Client: My target is the chi subunit of DNA polymerase III from Pseudomonadota, part of the bacterial replication machinery.

Its sequence is: MTRIDFYLLGDGAAGGMNLAACRLTDKAFRLGHRIYILATDAEHSRGLDQLLWTFSAGSFIPHALNSDAADAQLPVLVGHDDPPAVHADVLITLAARVPECFPRFQRVAEVVGNSDVDKHQARERFRFYRERGCELHTHNL

My starting minibinder has 87 residues: DLELYEIKAAKLKKIRGMTGNLPMARFLLLKLIKVMVDLIDSDELREIARRAVENRDEPDFVERYSNELIEFVERLVRRERRRRAAQ

Modelled complex:
Amino acid sequence: MTRIDFYLLGDGAAGGMNLAACRLTDKAFRLGHRIYILATDAEHSRGLDQLLWTFSAGSFIPHALNSDAADAQLPVLVGHDDPPAVHADVLITLAARVPECFPRFQRVAEVVGNSDVDKHQARERFRFYRERGCELHTHNL
Amino acid sequence: DLELYEIKAAKLKKIRGMTGNLPMARFLLLKLIKVMVDLIDSDELREIARRAVENRDEPDFVERYSNELIEFVERLVRRERRRRAAQ
């Protein structure tokens, strides 16, 4: 049974969803997890890939785009398509829809923007997970 | 820009320290070079990047090019500090 953690950005949260995703990735990486970060599209994936290099001097997160990592040996991959099977510890998702692959992960971190549309879509995803019996938690950032 | 240059120097130093996994270090260094070229408009950096790509299979690749890039970034840091001190 997959655990789902919703991370809700407050008004004025510095760096928005992308920086929150990077910080969550660093935390999960330091715990030894293999992580997939799900972005909305290829451009968003490239932006996150670059931000992981620059967001913090105190972090070092070996990572690549899923499209660049043929054998999936890196602990962290970023993409907008299906993850490799071995990246099954933590899914960090910024996508609007629940990915079909979510049951393969031990944990899903849902990063939720602070617009009314983002909150509405997140409530729909929360209901989707709840109806499937997932363990649900909510965190305010 | 000073904080971003210092962050890049820190990442380069971490890659330089990956003496126990040179294939991974090589891959990560090439990726970071691409990121740096995209973010820093510098003919010197583009030349370092060109030589790095050409010599990526050399046994001392990680040591040589991480050191060159660290020196380049540290020069940028010193220049920026002098510029701020003059304001």
């Amino acid at each position: 049974m997959t655990r789902i953690d919703f991370y809700l950005l407050g008004d004025g949260a510095a760096g928005g969803m992308n920086l929150a995703a990077c910080r969550l990735t660093d935390k999960a990486f330091r715990l030894g997890h293999r992580i997939y970060i799900l972005a909305t599209d290829a451009e968003h994936s490239r932006g996150l890939d670059q931000l992981l290099w620059t967001f913090s001097a105190g972090s070092f997160i070996p990572h690549a785009l899923n499209s660049d990592a043929a054998d999936a040996q890196l602990p962290v991959l970023v993409g907008h398509d299906d993850p490799p099977a071995v990246h099954a510890d933590v899914l960090i998702t910024l996508a609007a829809r629940v990915p079909e692959c979510f049951p393969r992960f031990q944990r899903v971190a849902e990063v939720v923007g602070n617009s009314d549309v983002d909150k509405h879509q997140a409530r729909e995803r929360f209901r989707f997970y709840r109806e499937r019996g997932c363990e649900l938690h909510t965190h305010n950032l | 820009d000073l904080e971003l240059y210092e962050i890049k120097a820190a990442k380069l130093k971490k890659i330089r320290g990956m003496t126990g996994n040179l294939p991974m270090a090589r891959f990560l260094l090439l990726k970071l070079i691409k990121v740096m070229v995209d973010l820093i408009d510098s003919d010197e950096l583009r030349e370092i990047a060109r030589r790095a790509v050409e010599n990526r299979d050399e046994p001392d690749f990680v040591e040589r090019y991480s050191n060159e890039l660290i020196e380049f970034v540290e020069r940028l840091v010193r220049r920026e500090r002098r510029r701020r001190a003059a304001q």

Where does it sit?

Consultant: Its first two helices lie against a site combining a target helix, which bears Asp49, Gln50, Trp53 and Thr54, with a loop running through Ser56, Ala57, Ser59, Phe60 and Pro62. The site continues to Ala64, Asp68 and Leu74. All structures and outcomes here are computed, not measured.

Client: Take each mutant against the incumbent, the best design so far. Does Lys31→Asp make this a weaker binder?

Consultant: Not weaker; it is predicted to be stronger, in fact. Lys31, on the binder's second helix, forms salt bridges with the target's Asp49 and Asp68. Aspartate puts a like charge near those acids, but gains a hydrogen bond to the target's Trp53. Charge alone would suggest a loss, so the salt bridges may be worth less than they look. This mutant becomes the incumbent.

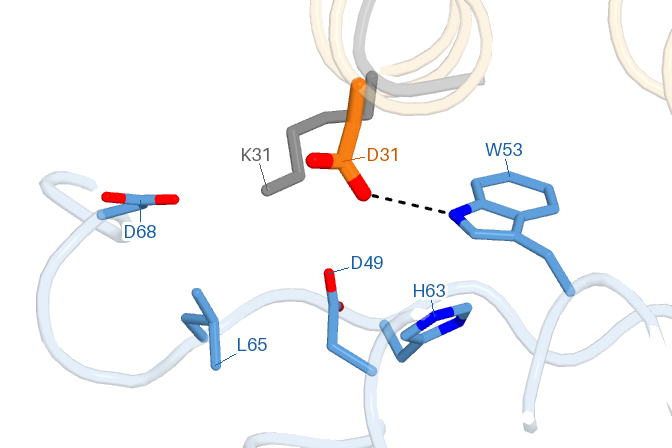
Lys31→Asp, with the old side chain in gray, the new in orange, and target residues including Asp49, Trp53 and Asp68 in blue. The close-ups each come from a single predicted structure, whose polar contacts are dashed; a bond that most other predictions lack is treated as absent in the text.

Client: Will the target be bound less tightly after Lys11→Thr, Lys14→Val and Met18→Val?

Consultant: Yes, far less tightly, by prediction. In the incumbent, Lys11 on the first helix lies against the target's Trp53 and hydrogen-bonds to the backbone of Ser56 and Ser59, as well as Ser59's side chain. Binder Lys14 and Met18 rest on the target's Phe60. The mutant has no reliable placement. Shorter, branched side chains may fail to reach the loop, but no one mutation can be blamed.

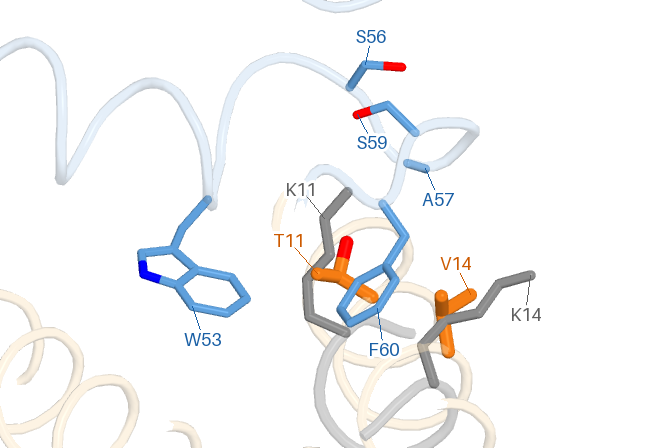
Lys11→Thr and Lys14→Val beside the target's Trp53, Ser56, Ser59 and Phe60.

Client: Would Lys11→Asp alone leave it binding any differently from the incumbent?

Consultant: Yes, it is expected to bind far more weakly. Aspartate still touches the target's Trp53 but loses the hydrogen bonds to Ser56 and Ser59, plausibly because a short carboxylate cannot donate them as lysine's amine does. A new bond from binder Lys8 to the Trp53 backbone does not compensate.

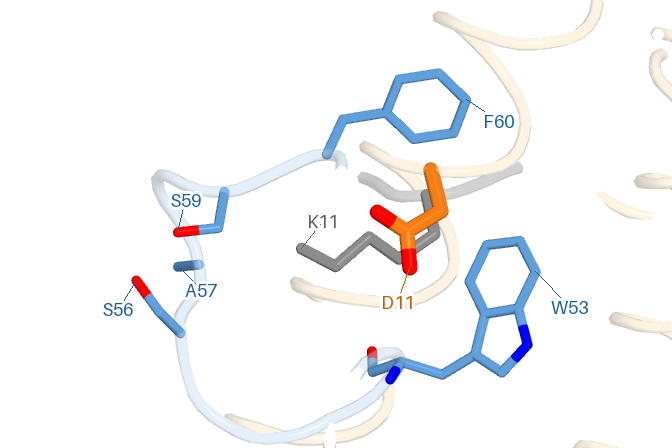
Lys11→Asp beside the target's Trp53, Ser56 and Ser59.

Client: Do Asp31→Thr, Leu32→Lys and Leu39→Ile together make a weaker binder?

Consultant: Yes, a weaker one, as modelled. Along the second helix, Thr31 meets the target's Ala64 instead of bonding to Trp53. Lys32 keeps leucine's contact with Trp53 and adds hydrogen bonds to the target's His63, while Ile39 settles against Gln50, which leucine only grazed. Elsewhere, binder Lys8 gains contacts, but Lys11 trades Ser59's side chain for the Trp53 backbone, Ile15 leaves Trp53 and Phe27 leaves Ala64. The gains seem to come at the expense of the existing fit.

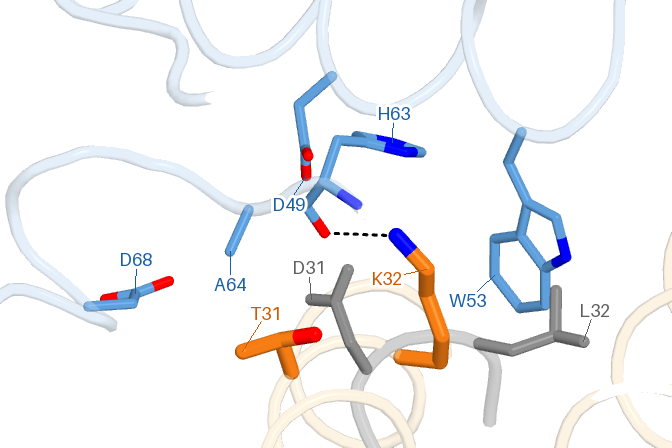
Asp31→Thr and Leu32→Lys near the target's Trp53, His63 and Ala64.

Client: Will the target be held less tightly after Leu28→Tyr?

Consultant: Yes, much less tightly in the prediction. Leu28, on the second helix, nestles against the target's Trp53 and Pro62. With tyrosine, no trustworthy arrangement emerges. My inference is that a space suited to leucine cannot take a larger, rigid ring with a polar tip.

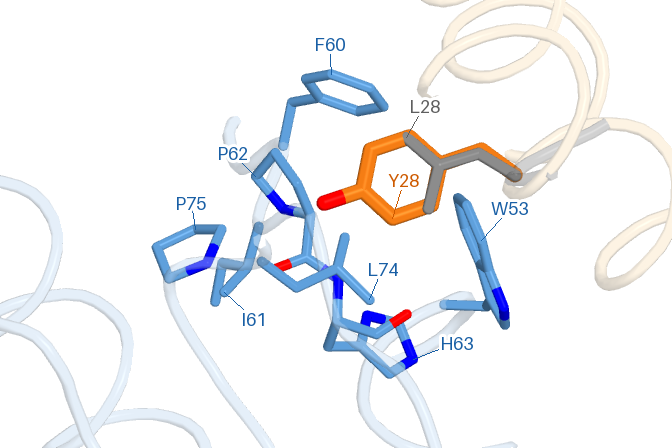
Leu28→Tyr among the target's Trp53, Phe60 and Pro62.

Client: Would Ile7→Glu change how it binds?

Consultant: Yes, computed binding is far weaker. Ile7, on the first helix, covers the target's Thr54, Ser56 and Ala57. The mutant cannot be placed with confidence, so its contacts are unknown. Glutamate would probably have to shed water there with no positive partner in return.

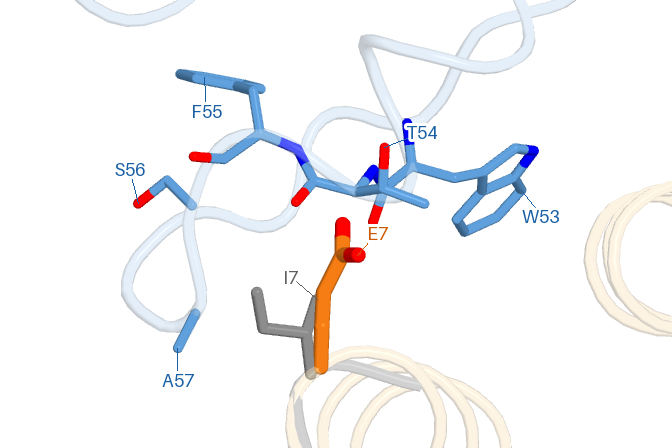
Ile7→Glu beside the target's Thr54, Ser56 and Ala57.

Client: Can you tell me if Ile15→Arg weakens the binder?

Consultant: Yes, greatly, according to the prediction. Ile15, further along the first helix, touches both Trp53 and Phe60 of the target. Arginine leaves the docking uncertain. A compact hydrocarbon likely suits these aromatic rings better than a long, charged side chain.

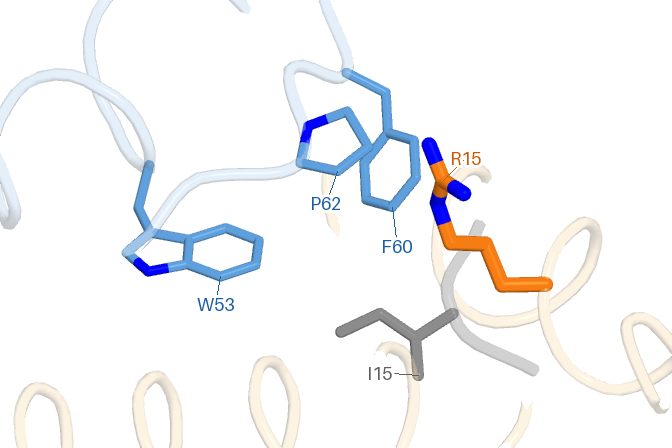
Ile15→Arg near the target's Trp53, Phe60 and Pro62.

Client: Will the target be bound less tightly after Lys14→Asp, Met18→Val and Leu39→Met?

Consultant: Yes, less tightly, as computed. Asp14 and the loop residue Val18 still touch the target's Phe60, while Met39 loses leucine's faint contact with Gln50 and Thr54. Binder Leu28 gains contact with Phe60, and Lys11 exchanges its bond to Ser59's side chain for one to the Ala57 backbone. That shift may contribute, though the mutations' effects cannot be separated here.

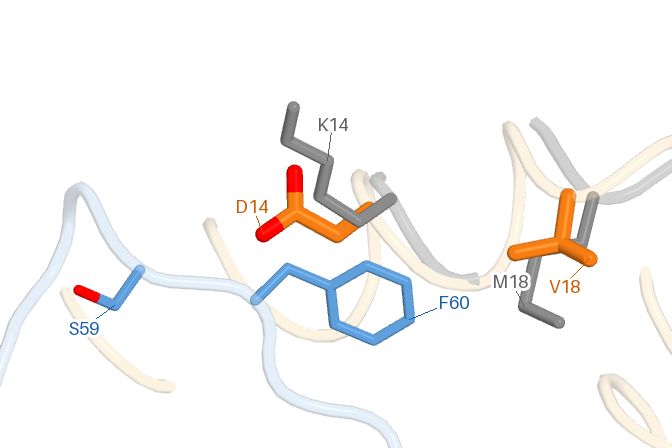
Lys14→Asp and Met18→Val beside the target's Ser59 and Phe60.

Client: Would Ile7→Arg, Lys11→Tyr and Ile15→Val leave it binding any differently?

Consultant: Yes, far more weakly, the prediction says. Together they replace the face of the first helix that meets the target from Trp53 to Phe60, and no dependable binding geometry remains. Both nonpolar packing and hydrogen bonding could be suffering.

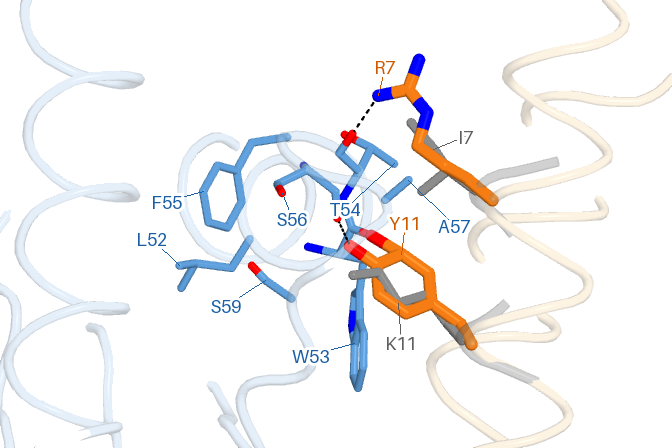
Lys11→Tyr and Ile7→Arg near the target's Trp53, Thr54, Ser56 and Ser59.

Client: Does Lys11→Asn make it a weaker binder?

Consultant: Yes, it is predicted to be much weaker. The mutant's position on the target is unresolved. Asparagine can donate hydrogen bonds, but it is neutral and probably too short to lie along the target's Trp53 and reach Ser56 and Ser59 as lysine does.

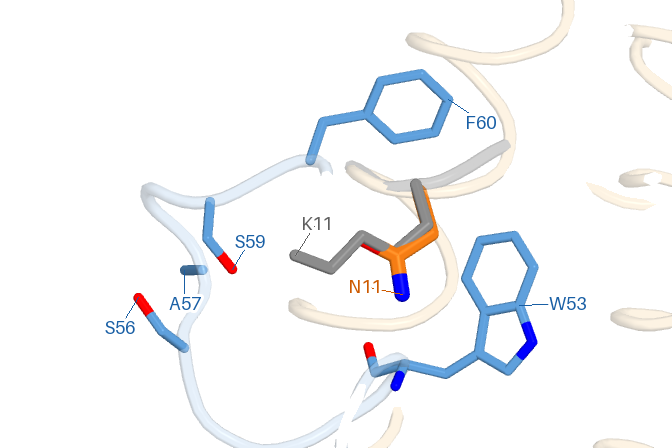
Lys11→Asn beside the target's Trp53, Ser56 and Ser59.

Client: Will the grip be looser after Ile7→Gln?

Consultant: Yes, far looser, as modelled. Glutamine keeps contact with the target's Thr54 and Ala57 and bonds to the Thr54 backbone, but no longer covers Ser56. Binder Lys8 and Lys11 gain bonds to the Trp53 backbone, while Lys11 lets go of Ser59's side chain. Since neutral glutamine fares badly as well as glutamate, this position appears to need isoleucine's nonpolar shape.

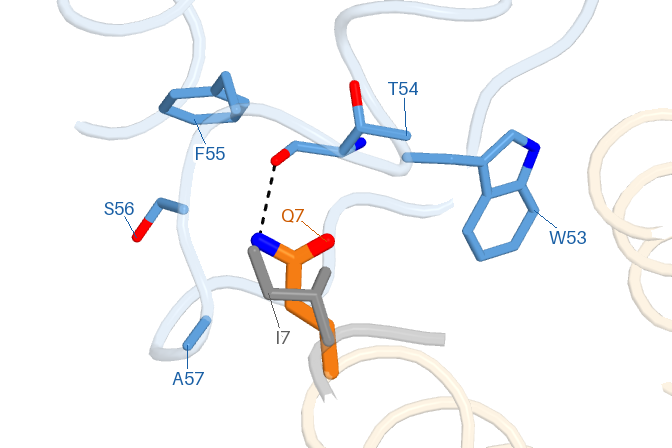
Ile7→Gln beside the target's Thr54, Ser56 and Ala57.

Client: Would Lys14→His, Asp31→Gln and Val73→Ala leave it binding any differently from the incumbent?

Consultant: Yes, more strongly, by prediction. His14 keeps the contact with the target's Phe60, now offering a ring. Gln31 only brushes Trp53 and Asp68, but removes a negative charge from beside the target's acids, and binder Lys34 gains a salt bridge to Asp68. Position 73, on the binder's fourth helix, makes no lasting target contact before or after. Relief of repulsion is a plausible reason, though no mutation is isolated. All three carry forward in the new incumbent.

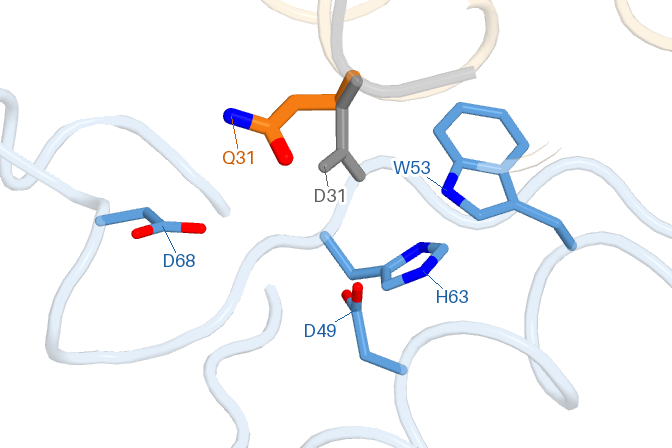
Asp31→Gln near the target's Asp49, Trp53 and Asp68.

Client: Does Lys11→Val weaken this incumbent?

Consultant: Yes, expected binding falls sharply. Valine touches the target's Trp53 and Phe60, but its side chain cannot hydrogen-bond to the loop. Binder Ile15 also loses Trp53, and Lys34 its salt bridge. Nonpolar contact alone seems unable to replace lysine.

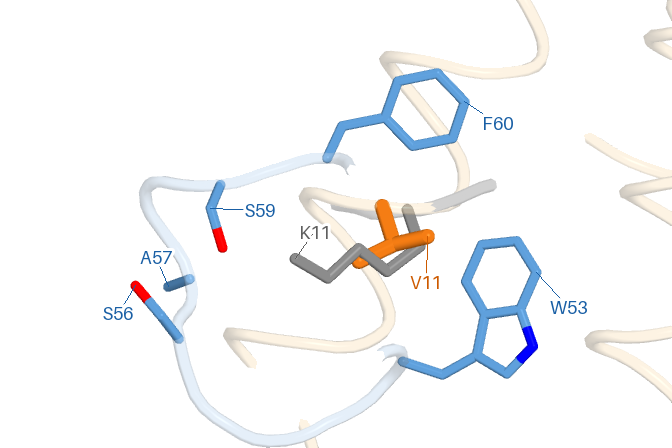
Lys11→Val beside the target's Trp53, Ser59 and Phe60.

Client: Will the target be bound less tightly after His14→Asp?

Consultant: Yes, less tightly in the prediction. Aspartate still meets the target's Phe60, but binder Lys11 loses its bond to Ser59's side chain, as in the earlier mutant containing Asp14. An acid may be a poor partner for the aromatic face, or may distract Lys11 a helical turn away.

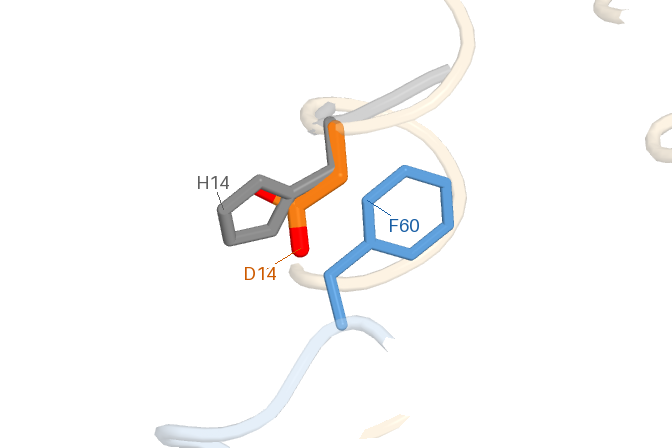
His14→Asp beside the target's Phe60.

Client: Would Leu32→Met make any difference to binding?

Consultant: Yes, it is computed to be far weaker. Methionine lies against the target's Trp53 just as leucine does, yet binder Ile15 loses Trp53 and Lys11 loses Ser59's side chain. Leucine's branched shape may help seat the neighbouring helix, though the contacts do not fully explain so large a drop.

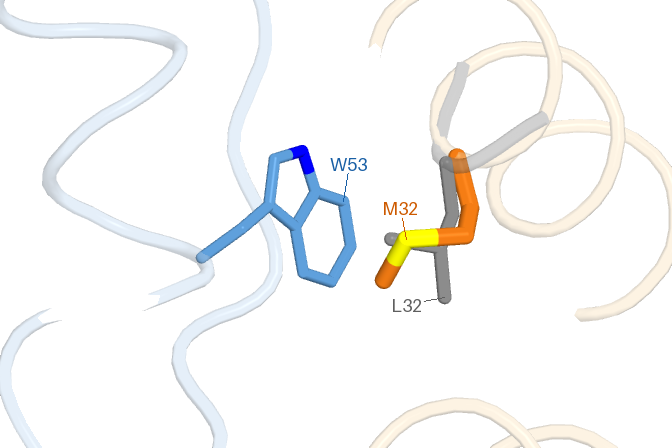
Leu32→Met beside the target's Trp53.

Client: Can you tell me if Lys11→Tyr, on its own, makes a weaker binder?

Consultant: Yes, a far weaker one, as predicted. Tyrosine spreads over the target's Trp53 and the adjoining loop, bonding to the backbone of Leu52, Ser56 and Ser59. However, the bond to Ser59's side chain goes, binder Lys34 loses Asp68 and Val35 loses Gln50. Such broad contact hardly suggests a large loss; perhaps the loop specifically prefers lysine's flexible reach and charged amine.

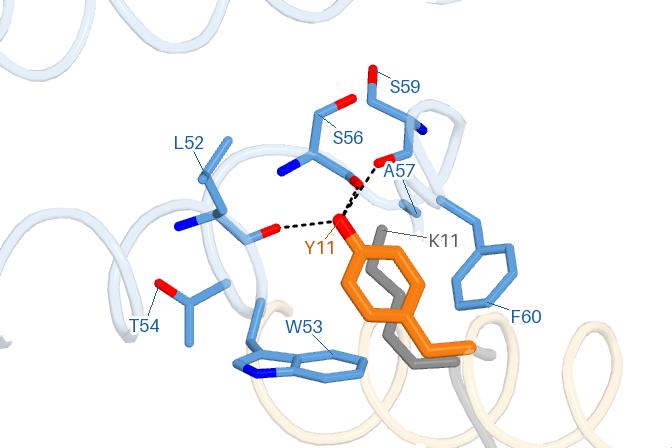
Lys11→Tyr among the target's Leu52, Trp53, Ser56, Ser59 and Phe60.

Client: Will the target be held less tightly after Phe27→Lys?

Consultant: Yes, much less tightly, as modelled. Phe27, on the second helix, covers the target's Ala64 and Leu74. Lysine instead forms a salt bridge with the target's Asp71, while binder Lys34 loses its own to Asp68. An ion pair apparently cannot repay the loss of that hydrophobic packing.

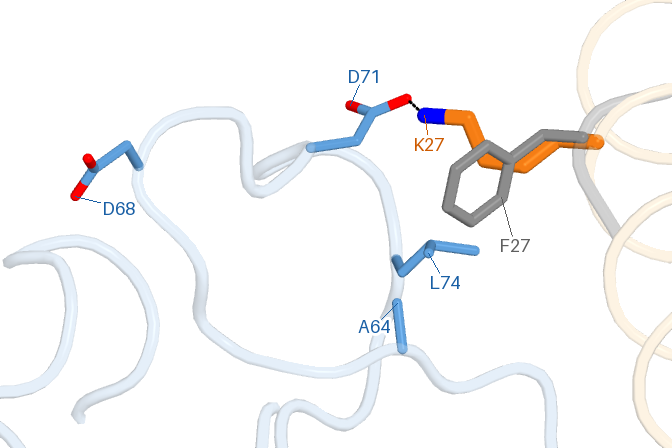
Phe27→Lys near the target's Ala64, Asp68, Asp71 and Leu74.

Client: Would Lys8→Phe leave it binding any differently from the incumbent?

Consultant: Yes, it is predicted to bind far more strongly. Lys8, on the first helix, only grazes the target's Thr54, whereas phenylalanine rests against it. The ring probably buries more of the threonine's nonpolar surface, extending the patch beside binder Ile7. The gain comes despite losing the salt bridge between binder Lys34 and Asp68, and this mutant becomes the incumbent.

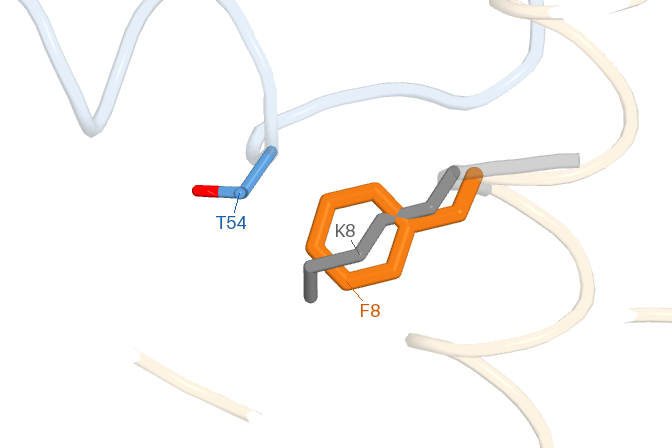
Lys8→Phe beside the target's Thr54.

Client: Which design is best overall?

Consultant: That one, which differs from the start by Lys8→Phe, Lys14→His, Lys31→Gln and Val73→Ala. Its predicted binding is far better than the starting design's, and its interface is modelled with confidence.

Its sequence is: DLELYEIFAAKLKHIRGMTGNLPMARFLLLQLIKVMVDLIDSDELREIARRAVENRDEPDFVERYSNELIEFAERLVRRERRRRAAQ

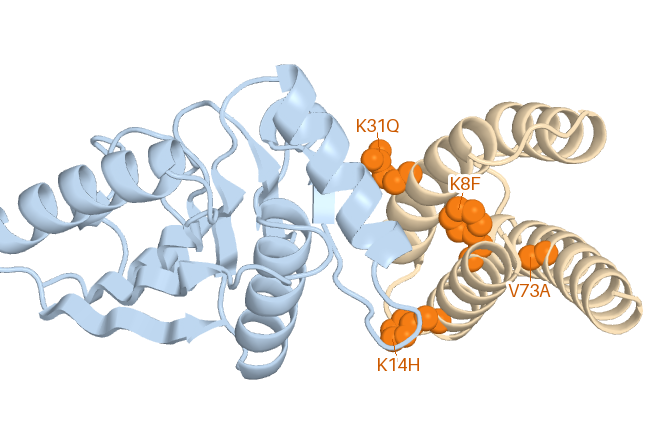
The whole final complex, with the target pale blue, the binder pale orange and side chains that differ from the start as orange spheres.

Client: What does this target want from a binder, then?

Consultant: The predictions favor closely fitted nonpolar side chains around the target's Trp53 and Phe60, notably binder Ile15, Leu28 and Leu32. They also favor hydrophobic cover on either side, with Ile7 and Phe8 over the target's Thr54, and Phe27 over its Ala64 and Leu74. Within that surface, binder Lys11 supplies hydrogen bonds to the Ser56 and Ser59 loop, and no replacement tried comes close. Histidine at binder position 14 and neutral glutamine at 31 are favored as part of a combination.

They disfavor polar or charged replacements at binder positions 7, 15 and 27, an acid at 14, tyrosine's bulk at 28 and even methionine at 32. Extra salt bridges and hydrogen bonds are poor guides to predicted affinity here. The largest computed gain comes from leaving the core intact and adding nonpolar contact at its edge.